# Tuning a nanobody against a MORN repeat protein

The target was a MORN repeat protein from Flavobacterium.

Target sequence: MSLKQSNKNRIDFQNIQFGDLDYGGSRQVLFNGNLFSGYVVYDRHKNGNVEIEIEYKNGSRAGWENRYNINGQLVNSCLTVGQTILEVYKYDDNGNLIEHRKIVEDVYYQEMVTRFQLD

Starting nanobody, numbered sequentially rather than by an antibody scheme: EVQLVESGGGVVQPGGSLRLSCAASGFTDRIILMYWYRQAAGIERELIAAINSSGGTRYVDSVKGRFTISRDNSENTMYLQMNSLRAEDTGLYYCATFGYRGFSPFREYWGQGTLVTVSS

In silico complex, binder last:
Amino acid sequence: MSLKQSNKNRIDFQNIQFGDLDYGGSRQVLFNGNLFSGYVVYDRHKNGNVEIEIEYKNGSRAGWENRYNINGQLVNSCLTVGQTILEVYKYDDNGNLIEHRKIVEDVYYQEMVTRFQLD
Amino acid sequence: EVQLVESGGGVVQPGGSLRLSCAASGFTDRIILMYWYRQAAGIERELIAAINSSGGTRYVDSVKGRFTISRDNSENTMYLQMNSLRAEDTGLYYCATFGYRGFSPFREYWGQGTLVTVSS
């Protein structure tokens, strides 16, 4: 499955607030006082294009972690819940898939996708 | 091997200052995000400050105006300047990072911690 920048909301790291600790021991991410769902952009290339973003669901780290080259093309992506990696994709600078691995067994993968509504 | 080594903890009186350091080694790519946690006795580990590779910072309300996070990307070292210290700041301070190791995806790495005691 080729991964894409979706229509999910993006905010920059400088605009988030930290909330309470979640089950994984990480602080929840808030935007305007509300638990945030979407991507937090942690870094950008010199031209302003997103370099690194991490997805949150209801303030907790869940979903895709993406890295892009300077031209906006996805080069690395992994599906995570907290610090647990479920699946990884790597691409070359021309967009060709060079590595794809499911890290966990299918049953656990589907359980996490369902529980955390990953998409 | 990835290692994060904290230093600079110690004993200080209320109102005093300390500067913590976190030296990171073993990463093959640029460290993306560096941040500090603290843990007081009987309390869960609390993230207190974070800094990205471009110098953007975030702080929890309890430390805003008193603590300043900074980093030196050329040495993969992060600092926490702690001013106007209070007894409530006593605890074990950990650094943490997200980064790559080879072709692995983003991973969070943690240090061993450095103890800060504000005694009064």

All structures and binding outcomes here were computed, with no measurements behind them.

## Trial 1: R58L and R107Q

The nanobody's Arg58, in CDR2, lay against target Phe18 and hydrogen-bonded to the backbone of Phe13, Gln14 and Ile16. Arg107, in CDR3, had no steady partner.

The pair was predicted to be beneficial and entered the working design. Leu58 gave up the hydrogen bonds but rested against both target phenylalanines, while Gln107 remained free. Leucine may suit that aromatic patch, though neither mutation was tested alone.

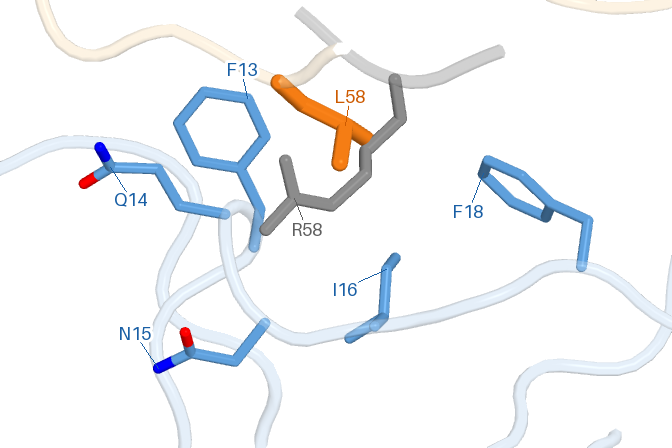
R58L, with the old side chain in gray, the new one in orange, and target residues including Phe13 and Phe18 in blue. Each close-up shows one of several predicted models, with close polar atoms joined by dashes; the discussion ignores those that don't recur across predictions.

## Trial 2: L33Y and L58Y

Leu33, in CDR1, touched target Phe13 and Tyr42, while the binder's Leu58 met Phe13 and Phe18.

The prediction was strongly deleterious, and both mutations were dropped. The variant could not be placed reliably on the target, leaving no contacts to interpret. The added bulk may have crowded target Phe13 or Tyr42.

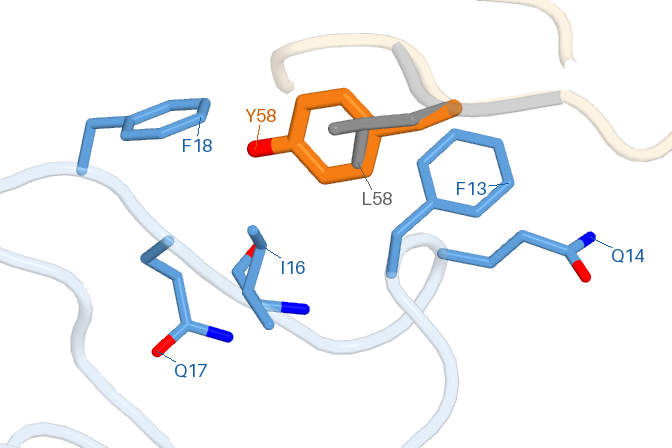
L58Y near target Phe13, Gln14 and Phe18, with the variant laid onto the earlier design's pose.

## Trial 3: T57I and F103G

Thr57, in CDR2, only grazed target Phe13 and Gln14. Phe103, in CDR3, brushed target Cys78, Ile85 and Arg101.

These mutations were predicted to be neutral and were not kept. Ile57 stayed peripheral, and the Gly103 backbone hydrogen-bonded to target Asn76. The lost ring had probably contributed little.

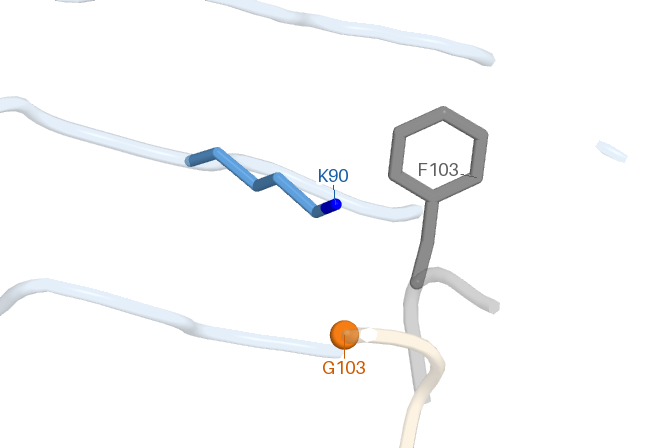
F103G near target Lys90, with the old binder laid onto the new pose.

## Trial 4: A50R and Y100D

Ala50, in CDR2, made glancing contact with target Phe13, and CDR3's Tyr100 leaned on target Arg67.

Predicted to be deleterious, the pair was discarded. Arg50 formed a salt bridge with target Asp43, as did Asp100 with target Arg67. However, the pose shifted, and the binder's Arg30 lost its bridges to target Asp43 and Glu51. The new charge pairs seem to have displaced a better arrangement.

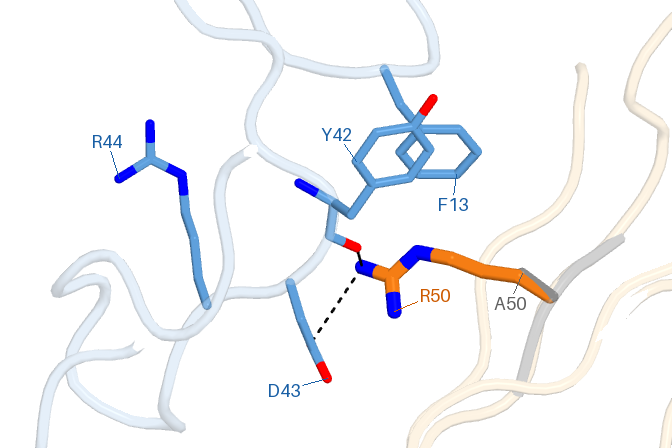
A50R near target Phe13, Tyr42 and Asp43, with the old binder laid onto the new pose.

## Trial 5: G56S and F103G

Gly56, in CDR2, skimmed target Phe13 and Gln14, while the binder's Phe103 sat loosely by target Cys78, Ile85 and Arg101.

The computed effect was neutral, so the working design stood. Ser56 reached target Phe13, and Gly103 made only faint contacts. Binder Ser53 and Ser54 lost hydrogen bonds to target Asp43, perhaps cancelling any gain.

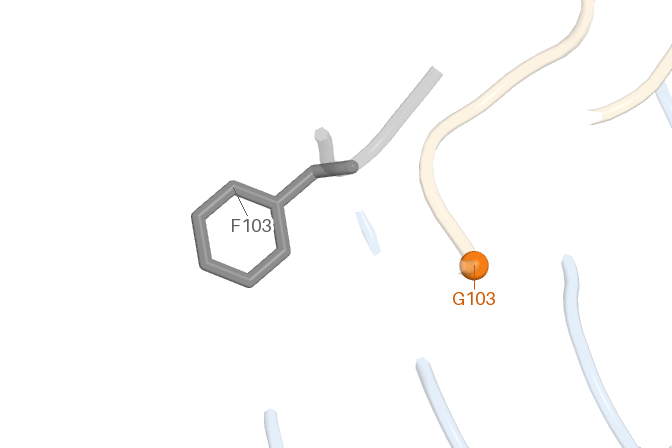
F103G, with the old binder laid onto the new pose and no target residue close enough to draw.

## Trial 6: F98L and F106A

In CDR3, Phe98 by now had no steady partner, whereas Phe106 lay against target Ile52 and Ile54.

Replacing both rings was predicted to be beneficial, and the mutations were kept. Leu98 grazed target Ile54 and Arg61, and the Ala106 backbone hydrogen-bonded to target Arg61 and Glu65. The binder's Tyr100 also gained a hydrogen bond to that glutamate. Less bulk may have let the loop settle against the target's strands.

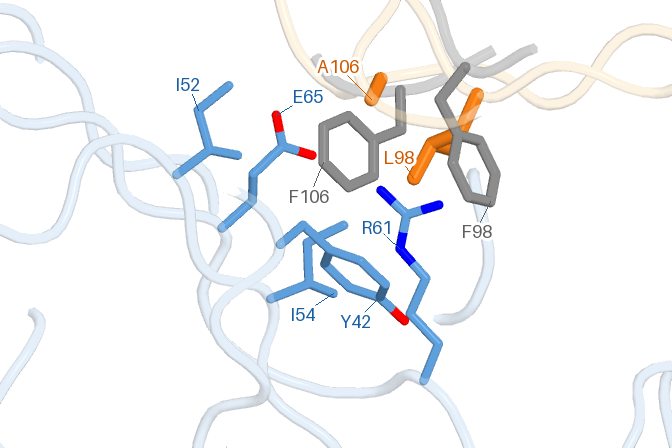
F106A and F98L with target Ile52, Ile54, Arg61 and Glu65.

## Trial 7: F103Q and Q107T

Both CDR3 residues made only light contact, Phe103 with target Lys90 and Gln107 with target Gln83.

The pair came out neutral in the prediction and was left behind. Gln103 found no steady partner, while Thr107 settled against target Gln83. Position 103 again appeared to matter little.

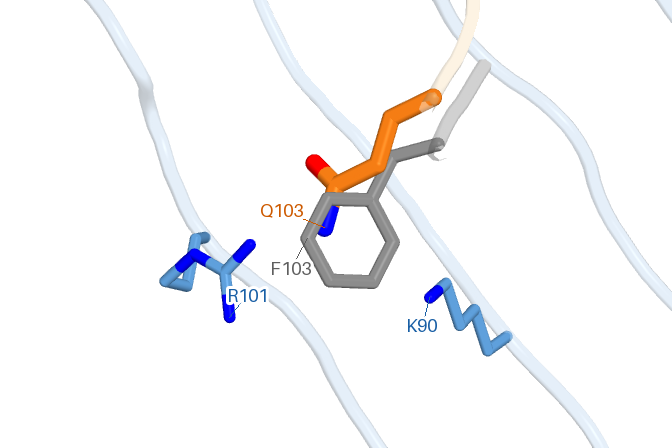
F103Q with target Lys90 and Arg101.

## Trial 8: N52W, G56Y and A106M

In CDR2, Asn52 touched target Phe13 and hydrogen-bonded to the Tyr42 backbone, while Gly56 skimmed Phe13 and Gln14. The backbone of binder Ala106 bonded to target Arg61 and Glu65.

The combination was predicted to be deleterious and was dropped. Trp52 and Tyr56 both met target Phe13, and Met106 reached target Ile52 and Ile54 with its backbone bonds intact. Yet the pose shifted, separating binder Leu33 from target Phe13 and Tyr42. The larger side chains probably made their contacts at the expense of better ones.

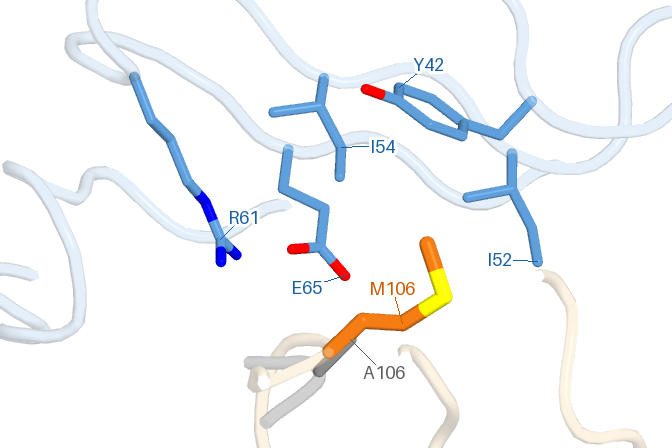
A106M with target Ile52, Ile54, Arg61 and Glu65.

## Trial 9: D29E, S104P and P105S

Asp29, in CDR1, formed a salt bridge with target Arg67. In CDR3, Ser104 hydrogen-bonded to target Asn76 and touched Cys78, while Pro105 covered target Cys78, Thr80 and Ile85.

The predicted effect was beneficial, and all three were carried forward. Glu29 kept the bridge. Pro104 bonded to target Asn76 through its backbone and nestled against Cys78, Ile85 and Val88, while Ser105 still touched target Cys78 and Ile85. Moving the proline may have fitted the loop to this nonpolar patch, though its share was not isolated.

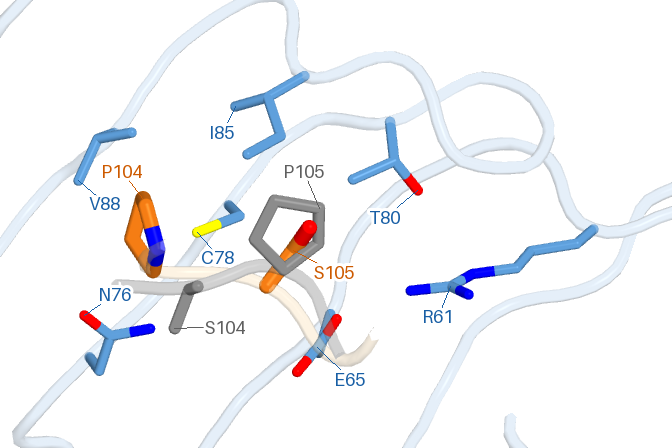
S104P and P105S with target Asn76, Cys78, Ile85 and Val88.

## Trial 10: L33V and G56T

The binder's Leu33 rested on target Phe13 and Tyr42, and its Gly56 hovered by Phe13 and Gln14.

This variant was predicted to be neutral and was not adopted. Val33 kept both aromatic partners, suggesting that a smaller aliphatic residue sufficed. Thr56 made fuller contact with target Phe13 and Gln14, but binder Ser54 lost its bond to target Asp43.

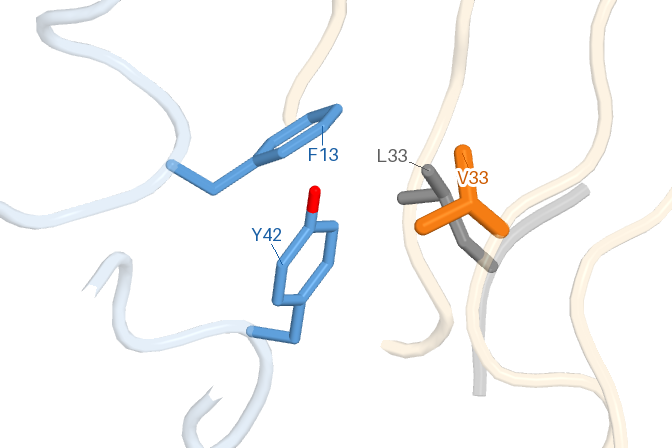
L33V with target Phe13 and Tyr42.

## Trial 11: S54R and T57H

In CDR2, Ser54 hydrogen-bonded to target Asp43, and Thr57 lay at the fringe of target Phe13 and Gln14.

With a neutral prediction, neither mutation was retained. Arg54 formed a salt bridge with target Glu51 and bonded to the Arg44 backbone, apparently an even trade for the serine's bond. His57 stayed marginal.

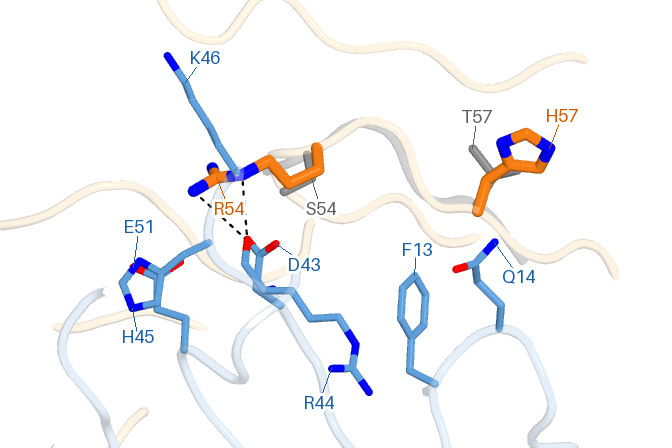
S54R and T57H with target Phe13, Gln14, Asp43, Arg44 and Glu51.

## Trial 12: L58W and S105Y

Binder Leu58 sat against target Phe13 and Phe18, and binder Ser105 against target Cys78 and Ile85.

Together the mutations were predicted to be deleterious, and they were set aside. Both rings added contacts, with Trp58 hydrogen-bonding to the target backbone at Ile16 and Tyr105 at Gln83. Meanwhile, binder Gln107 lost its hold on Gln83. Tyrosine may have displaced it, though the tryptophan could also have been responsible for the decline.

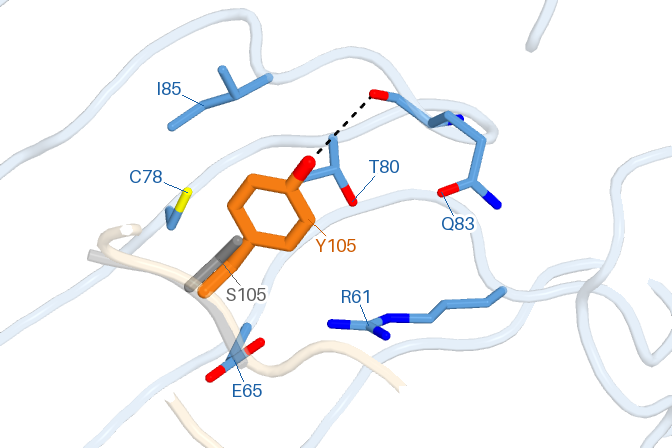
S105Y with target Cys78, Thr80, Gln83 and Ile85.

## Trial 13: G56D and L98I

The binder's Gly56 brushed target Phe13 and Gln14, and its Leu98 just reached target Ile54 and Arg61.

The modelled outcome was neutral, leaving the working design unchanged. Asp56 gained closer contact but brought its negative charge near target Asp43, effects that may have offset each other. Ile98 had no steady partner.

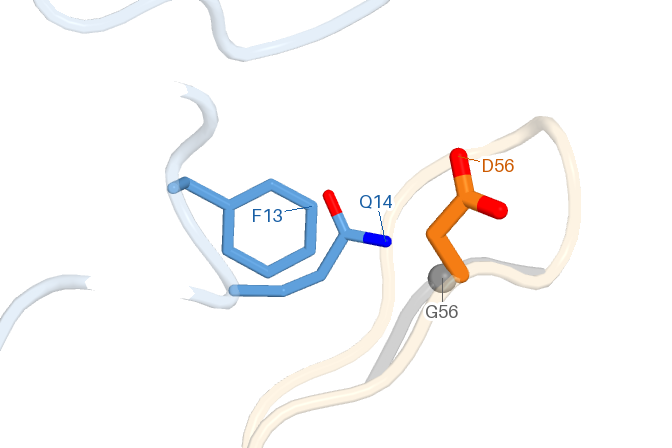
G56D with target Phe13 and Gln14.

## Trial 14: A50W, S54Y and Y100W

In CDR2, Ala50 grazed target Phe13 and Ser54 bonded to target Asp43. CDR3's Tyr100 lay against target Ile52 and Arg67 and hydrogen-bonded to Glu65.

This set was predicted to be strongly deleterious and was rejected. Trp50 met target Phe13 and Gln14, but binder Asn52 lost contact with Phe13. Tyr54 and Trp100 lacked their predecessors' hydrogen bonds. Crowding and lost polar contacts plausibly both contributed.

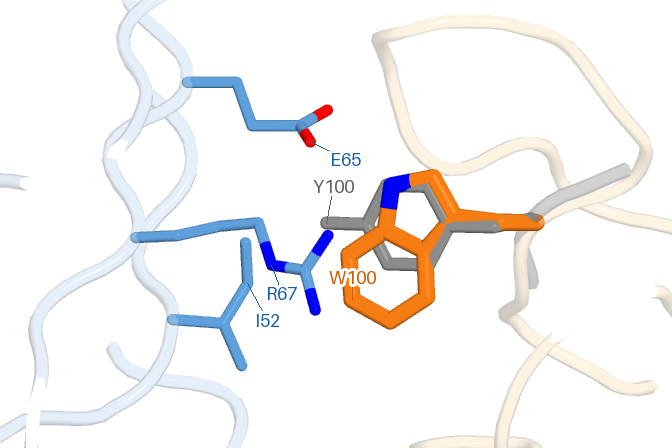
Y100W with target Ile52, Glu65 and Arg67.

## Trial 15: L33I, S53E and A106G

Binder Leu33 touched target Phe13 and Tyr42. Ser53, in CDR2, held target Asp43 through both side chain and backbone, and the binder's Ala106 backbone bonded to target Arg61 and Glu65.

The prediction was neutral, and none was kept. Ile33 and Gly106 preserved the old contacts. Glu53 retained the backbone bond but put a like charge beside target Asp43, a cost perhaps softened by a new backbone bond from binder Ser54.

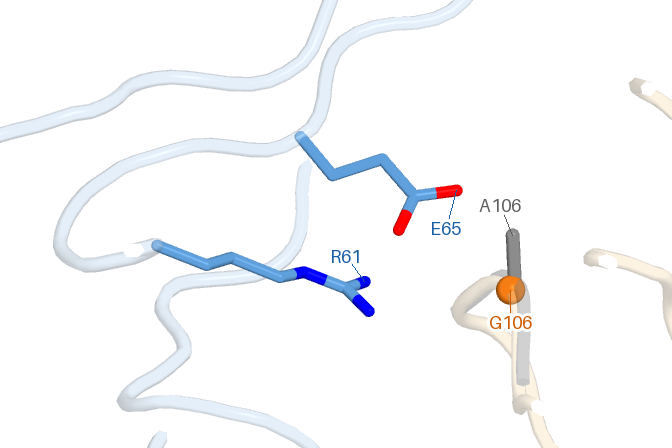
A106G with target Arg61 and Glu65.

## Trial 16: I32M and S53R

Ile32, in CDR1, rested against target Tyr42 and Ile52, while binder Ser53 hydrogen-bonded to target Asp43.

The pair was predicted to be deleterious and went no further. Met32 kept the same partners, and Arg53 formed salt bridges with target Asp43 and Glu51. However, binder Asn52 and Ser54 lost their contacts with Asp43, suggesting that the long arginine disturbed a compact polar network. A cost from methionine could not be excluded.

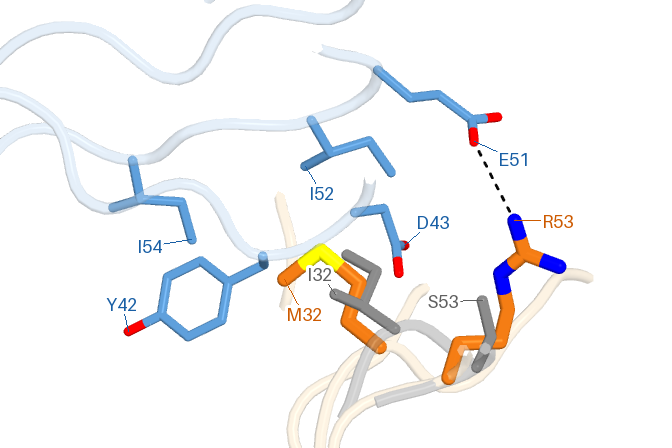
I32M and S53R with target Tyr42, Asp43, Glu51 and Ile52.

## Trial 17: G56S and L58Y

In CDR2, Gly56 skimmed target Phe13 and Gln14, and Leu58 lay on target Phe13 and Phe18.

These mutations were predicted to be neutral and were not taken up. Ser56 touched target Phe13, and Tyr58 kept the leucine's partners. This tolerance pointed to L33Y as the likelier problem in trial 2.

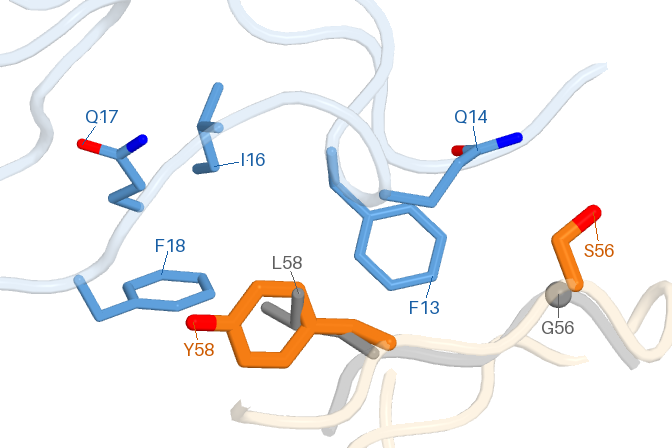
L58Y and G56S with target Phe13, Gln14 and Phe18.

## What this target wants from a binder

The best design combined D29E, R58L, F98L, S104P, P105S, F106A and R107Q. It was predicted to be far better than the start, with a confidently modelled interface.

Final sequence: EVQLVESGGGVVQPGGSLRLSCAASGFTERIILMYWYRQAAGIERELIAAINSSGGTLYVDSVKGRFTISRDNSENTMYLQMNSLRAEDTGLYYCATLGYRGFPSAQEYWGQGTLVTVSS

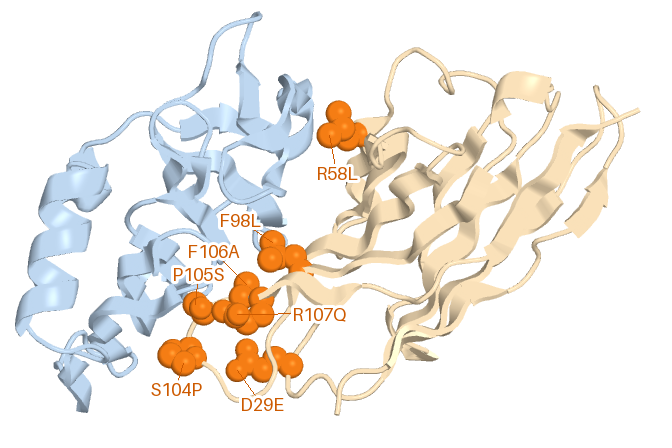
The final complex, with the target in pale blue, the binder in pale orange and the mutated side chains as orange spheres.

The predictions favor moderately sized aliphatic residues at binder positions 32, 33 and 58, facing the target's Phe13, Phe18, Tyr42 and Ile52. Position 33 accepted valine or isoleucine, and 58 tolerated tyrosine. Around target Asp43, they favor the binder's compact, polar Asn52, Ser53 and Ser54. Complementary charges complete the fit: binder Arg30 with target Asp43 and Glu51, an acid at binder position 29 with target Arg67, and framework Glu44 with target Arg27.

In CDR3, the predictions favor Tyr100 bonded to target Glu65, Pro104 on the target's nonpolar patch, and small residues at 105 and 106, the latter bonding through its backbone. Binder positions 56, 57 and 103 were fairly permissive.

The main thing to avoid is added bulk where the fit is already close. Variants with large residues at binder position 50, 52, 105 or 106, tyrosine at 33, arginine at 53, or a replacement for Tyr100 were all predicted to be deleterious, although each carried other mutations too. Their new contacts often came at the price of established ones.